The target is the thiamine biosynthesis protein ThiS from Rothia, possibly just one domain of it.

Target sequence: MIITYNGEPLTTNAPTVFDLVMDQFGTENGVAVALNRSIVPRSTWLDVPLHEGDRVDALTAVQGG

Starting minibinder sequence: MSRELRELFEEFEKLVKKYLPDDEEAQEIVLDSLRHTLKNNPGNLRRIALVMGLSEALAKREMPEDAEEIRKEFRKLARKIKKKAKEVAERMR

The two are predicted to dock like this:
Amino acid sequence: MIITYNGEPLTTNAPTVFDLVMDQFGTENGVAVALNRSIVPRSTWLDVPLHEGDRVDALTAVQGG
Amino acid sequence: MSRELRELFEEFEKLVKKYLPDDEEAQEIVLDSLRHTLKNNPGNLRRIALVMGLSEALAKREMPEDAEEIRKEFRKLARKIKKKAKEVAERMR
């Protein structure tokens, strides 16, 4: 599927917000996520599916590493 | 970081502490991300907008009764930061 990730198109097979976070950051810690401009609390990520055309904005305090 | 960007960052820090007072992890995420971007890559206007947008969303979730004020304050500050950061980045070329 293709989503808008941090303002850019991203092709991904991640089924949930949790899977996307792990694909992009390798950790669930220190990450904030909004789906379609609404915050998705970390506790719900495994239960929040991604769909074609979703907008995801995600940020971590620590970059790289 | 230029003096003007630092002053704007201090305004951002005040908003974050006002609207996310009990969420230290959220504060750390947005404060460190903006500080790093303004110090090391102020021309990354897309990342500045990302940080400001997520900060607004976090604040509105924390204090939904203040959502319109939060939107106005964060968006006004985001415009100031992006404008100044673009000017600073052009001088660093």

Every structure and binding effect described here is a computed prediction, and none has been measured in the lab.

The first mutant makes two replacements in the binder, Asp32Ser in helix 2 and Leu58Val in helix 3, and computed binding goes down. Asp32 grazes the target's Ala61, and serine grazes both Ala61 and Val62. Valine keeps leucine's contact with target Ile39, and binder Arg61 gains one with target Pro41. These contacts don't explain the drop. The starting design remains the parent, the best design so far, from which each mutant is made and against which it is judged.

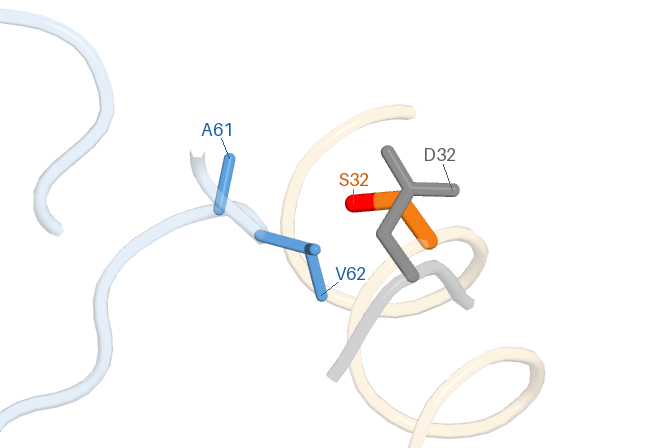
Asp32Ser beside target Ala61 and Val62, with the old side chain in gray, the new one in orange and target residues in blue. The close-ups each come from a single predicted structure, whose polar contacts are dashed; the text follows the consensus of the predictions, so the two can differ.

With Leu58Gln, the modelled interface deteriorates sharply. Leucine rests against the target's Ile39, whereas the glutamine mutant cannot be placed reliably on the target. A polar amide is probably a poor partner for that hydrophobic side chain.

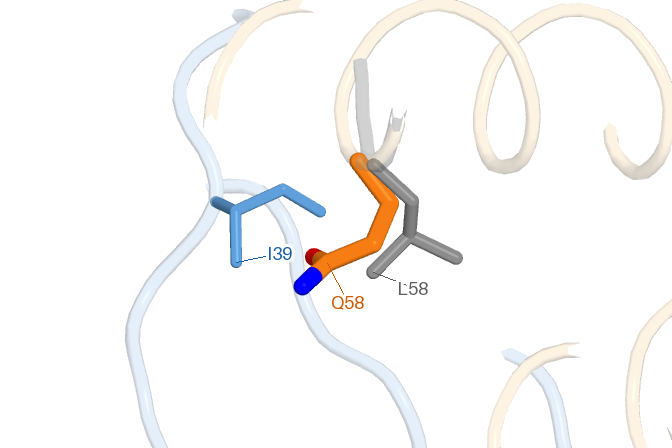
Leu58Gln laid onto the parent's pose, next to target Ile39.

Arg61His, further along helix 3, makes the design more likely to bind, by the model. Both side chains lie against target Ile39, so the contacts offer no clear reason, though a compact, mostly neutral ring may suit the spot better than a long, charged chain. This mutant becomes the parent.

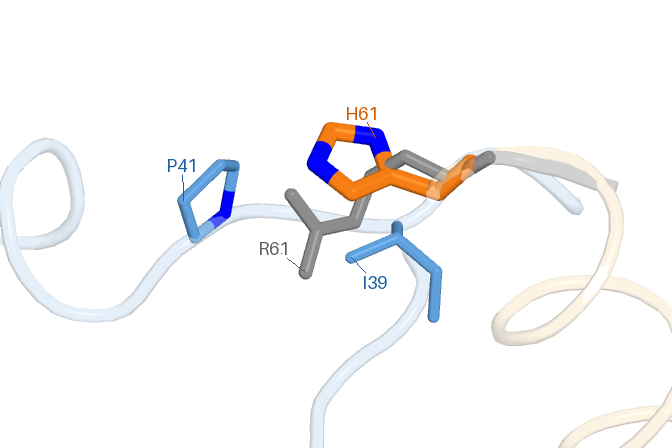
Arg61His with target Ile39 and Pro41.

Glu28Thr, in helix 2, leaves computed binding about the same. Glutamate leans on the target's Ala61 and threonine hardly reaches it, which suggests that this contact contributes little. The parent keeps Glu28.

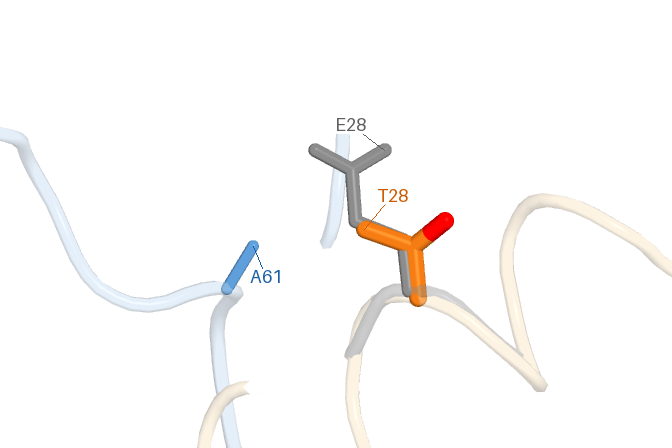
Glu28Thr next to target Ala61.

When Arg35Met in helix 2 is paired with Ala57Gly in helix 3, the modelled interface deteriorates. Neither residue at position 35 holds a steady contact. Glycine gives up most of alanine's contact with target Ile39, while binder Leu54 gains one with target Asp57. Losing the methyl group could cost both packing and helix stability, but the two replacements cannot be judged separately.

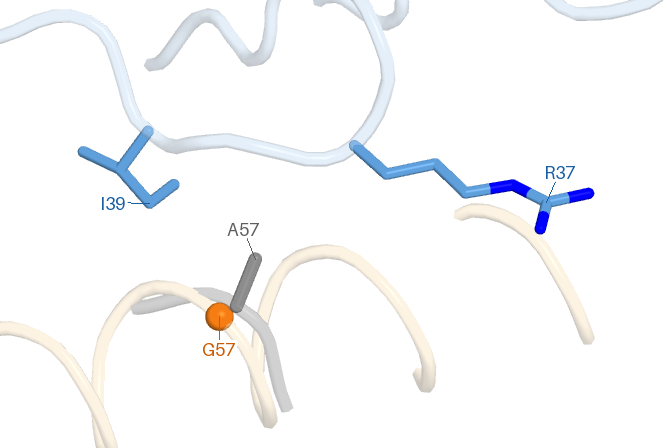
Ala57Gly with target Arg37 and Ile39.

Val51Ile makes no real difference to computed binding. Either side chain reaches from helix 3 to the target's Leu59, and the extra carbon finds no new partner. Val51 stays.

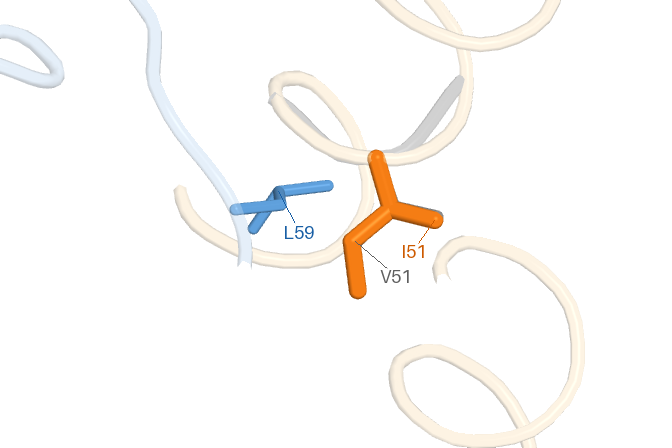
Val51Ile beside target Leu59.

A mutant carrying Ile29Asn and His61Val is far less likely to bind, by the model. In the parent, Ile29 extends from helix 2 across target Gly30, Val31, Ala32, Leu59 and Thr60, and His61 meets target Ile39. The mutant has no dependable bound arrangement. Putting a polar amide on the largely nonpolar patch under position 29 is a plausible cause, though the valine may share the blame.

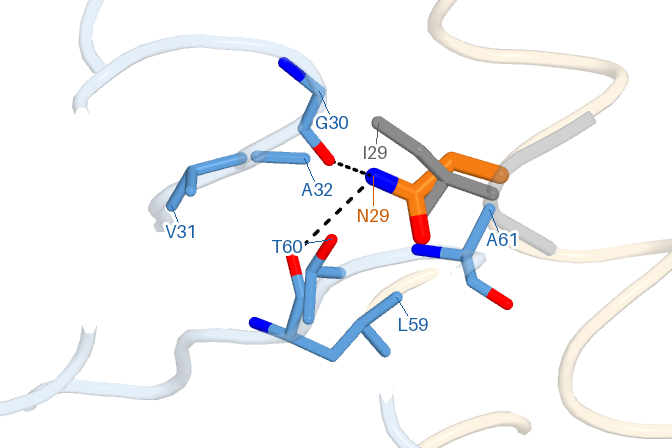
Ile29Asn among target Gly30, Val31, Ala32, Leu59, Thr60 and Ala61.

Asp32Ser and Ser33Asn change neighbors in helix 2, and computed binding goes up sharply. The old residues only skim the target from Leu59 to Val62. Now Ser32 sits against target Val62 and hydrogen bonds to its backbone, while Asn33 contacts target Leu59 and hydrogen bonds to the backbone of Thr60. Binder Arg35 also reaches target Gly65, although binder Ile29, Val51 and Leu54 lose contacts with target Gly30, Leu59 and Ala32, respectively.

Short polar side chains seem well suited to the exposed backbone of this target loop. Asp32Ser also appeared in the first mutant, so it is no guarantee of a gain, and the credit here belongs to the pair. Both replacements pass into the parent.

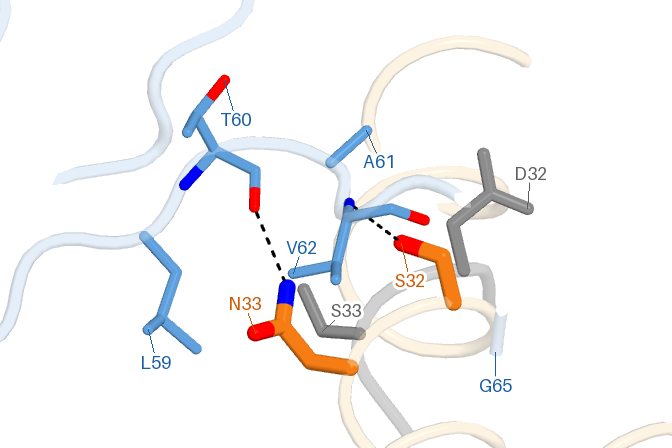
Ser33Asn and Asp32Ser with target Leu59, Thr60, Ala61, Val62 and Gly65.

Combining Glu28Tyr with Leu50His makes the modelled interface deteriorate badly. Tyrosine keeps the contact with target Ala61. In helix 3, histidine retains leucine's target partners, Asn6, Asp57 and Leu59, and adds hydrogen bonds to Asn6 and Asp57. Binder Ile29 and Val51 even recover their lost contacts, so the contacts alone don't account for the result. Burying a polar ring may cost more than its hydrogen bonds repay, or the tyrosine may be too bulky.

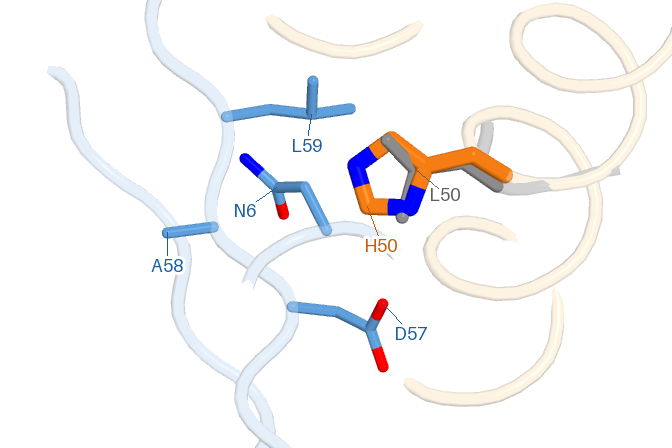
Leu50His with target Asn6, Asp57, Ala58 and Leu59.

After Leu50Thr, computed binding holds roughly steady. The smaller threonine still touches target Asn6 and Asp57 but no longer reaches Leu59. Elsewhere, binder Arg46 settles against target Glu8, and helix 2 loses some contact with target Gly30 and Val31. Position 50 apparently tolerates a small polar residue, but the parent keeps leucine.

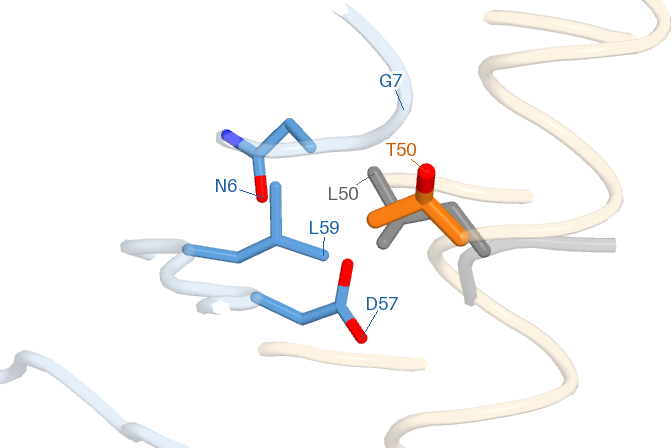
Leu50Thr with target Asn6, Gly7, Asp57 and Leu59.

The Leu54Met mutant is about as likely to bind as the parent, by the model. In this parent, Leu54 on helix 3 contacts target Leu59. Flexible methionine also spreads over Ala32, Val33, Ala34, Asp57 and Ala58 on the target's strands, while binder Asn33 loses touch with Leu59. Touching more residues need not raise predicted affinity, and Leu54 stays.

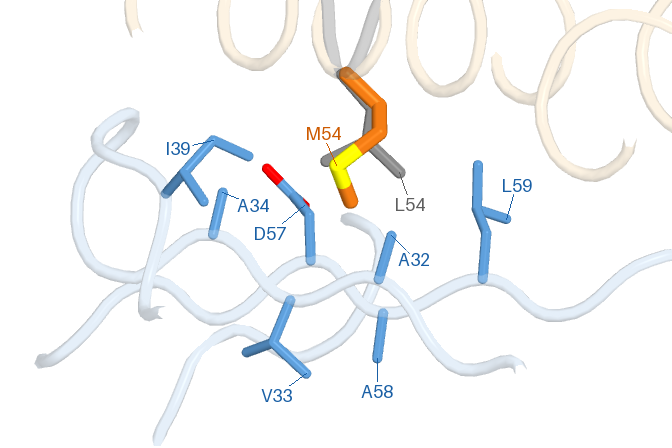
Leu54Met with target Ala32, Val33, Ala34, Ile39, Asp57, Ala58 and Leu59.

Ser32Thr together with Leu58Glu sends computed binding down steeply. Threonine loses serine's hydrogen bond and packing with target Val62 and merely brushes Ala61. Nearby, binder Arg35 and His36 let go of target Gly65 and Val62. Glutamate keeps leucine's contact with target Ile39 but loses Ala32. A charge on this hydrophobic surface is probably costly, in line with Leu58Gln, although the loosened hold on the loop could matter too.

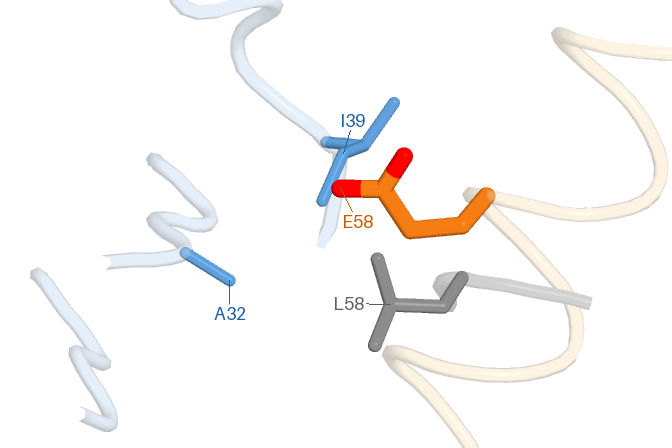
Leu58Glu beside target Ala32 and Ile39.

With Glu25Leu and Ser32Phe, both in helix 2, the modelled interface deteriorates. Leucine still touches target Gly30 but cannot make glutamate's hydrogen bond to its backbone. Phenylalanine trades serine's hold on target Val62 for contacts with Ala61 and Gln63, and binder Arg35 and His36 again lose their contacts with the loop. Nonpolar contact seems a poor substitute for these backbone hydrogen bonds, though either replacement could dominate.

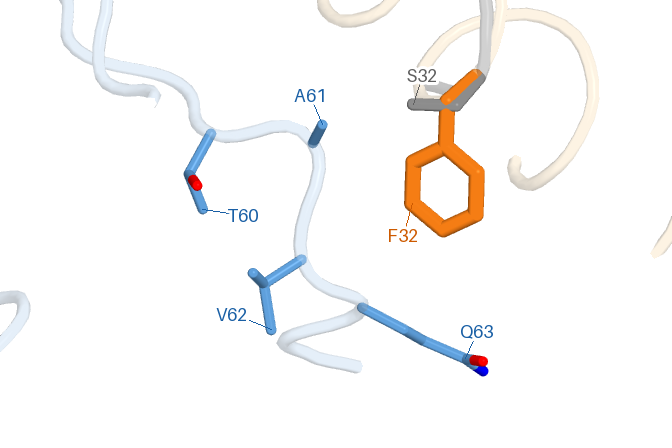
Ser32Phe with target Thr60, Ala61, Val62 and Gln63.

Ile29Phe makes the design much less likely to bind, by the model. The ring keeps target Ala32, Leu59, Thr60 and Ala61 but loses Val31. Its binder neighbors Glu25, Ser32 and Asn33 also lose packing against target Gly30, Val62 and Leu59, respectively, and new contacts from binder Arg46 and Val51 do not make up for it. The ring may be too large to let helix 2 sit closely, so hydrophobicity alone appears insufficient here.

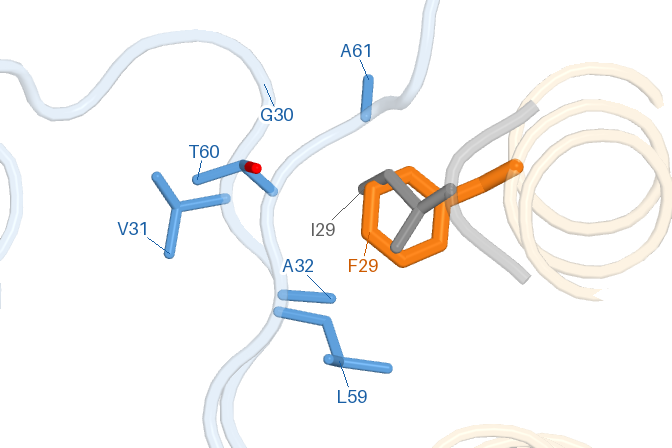
Ile29Phe among target Gly30, Val31, Ala32, Leu59, Thr60 and Ala61.

With Arg46Asn and Gly53Arg in helix 3, the modelled interface improves. Position 46 exchanges a salt bridge to target Glu8 for a hydrogen bond to the backbone of target Asn6. Where glycine had no steady contact, Arg53 forms a salt bridge with target Asp57, though it also approaches the target's positive Arg37 and Arg55. Binder Ile29 loses contact with target Val31 and Ala32. The new polar interactions may outweigh these costs, and replacing glycine may steady the helix. Neither replacement is tested alone, and both join the parent.

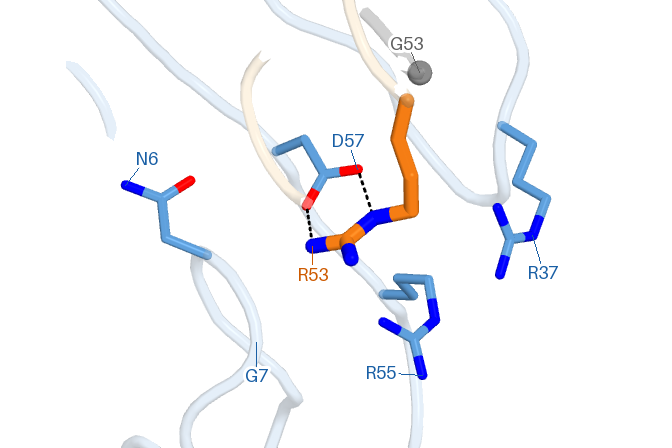
Gly53Arg with target Asn6, Gly7, Arg37, Arg55 and Asp57.

Pairing Leu50Thr with His61Gln leaves the modelled interface about as good as before. Threonine keeps leucine's contacts with target Asn6, Asp57 and Leu59 and adds a hydrogen bond to the Asn6 backbone. Glutamine lies against target Ile39, as histidine does. Since Leu50Thr was neutral in an earlier parent, both replacements are probably tolerated, but neither is carried forward.

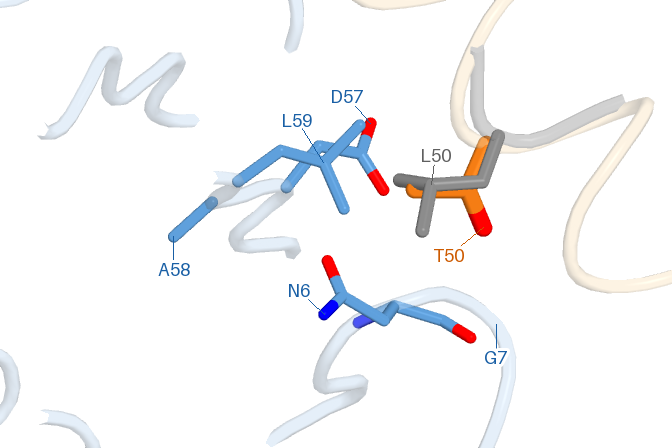
Leu50Thr with target Asn6, Gly7, Asp57, Ala58 and Leu59.

Glu28Gly has little effect on computed binding. Most of the contact with target Ala61 disappears with the side chain, while binder Ile29 regains target Ala32. As with Glu28Thr, the glutamate looks dispensable, and the parent is unchanged.

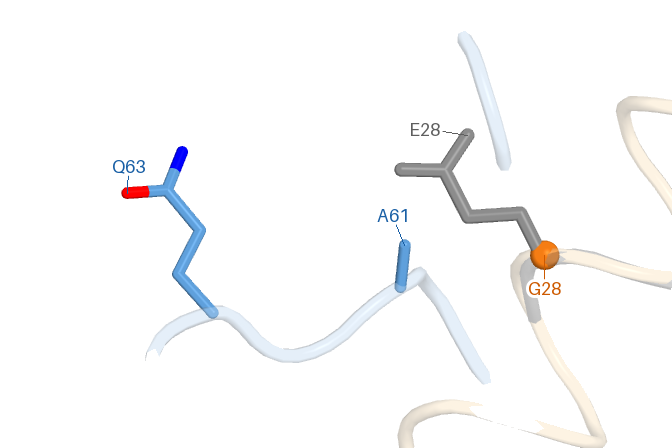
Glu28Gly near target Ala61 and Gln63.

The best design overall carries Asp32Ser, Ser33Asn, Arg46Asn, Gly53Arg and Arg61His. Its interface is predicted with confidence, and its computed binding is far above that of the starting design.

Final sequence: MSRELRELFEEFEKLVKKYLPDDEEAQEIVLSNLRHTLKNNPGNLNRIALVMRLSEALAKHEMPEDAEEIRKEFRKLARKIKKKAKEVAERMR

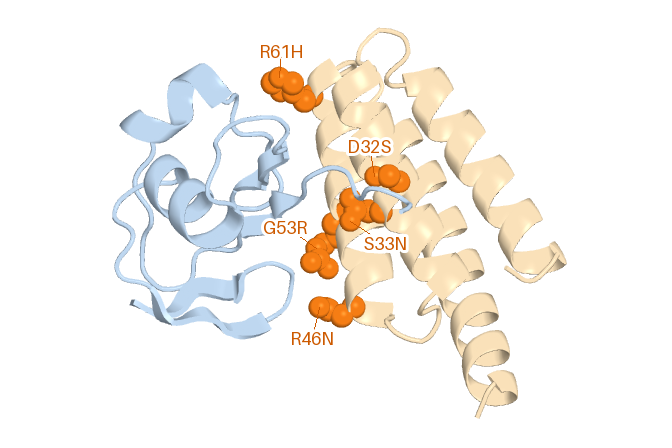
The final complex, with the target in pale blue, the binder in pale orange and side chains that differ from the start as orange spheres.

Against this target, the predictions favor well-fitted hydrophobic side chains flanked by polar ones. Binder Ile29, Leu50 and Leu54 gather around target Leu59, while binder Ala57, Leu58 and His61 cover target Ile39. Isoleucine at 29 and leucine at 58 look the most important to keep. At 61, histidine is preferred to arginine, and glutamine appears acceptable. The favored polar residues come as pairs: Ser32 with Asn33, bonding to the target backbone at Val62 and Thr60, and Asn46 with Arg53, engaging the target's Asn6 backbone and Asp57.

The model leaves room in the binder for threonine or glycine at 28, threonine at 50, isoleucine at 51 and methionine at 54. It most clearly disfavors phenylalanine at 29 and glutamine at 58. On the weaker evidence of paired replacements, it also argues against asparagine at 29, glutamate at 58, histidine at 50, glycine at 57, and changes at 25 and 32 that give up hydrogen bonds to the target's backbone.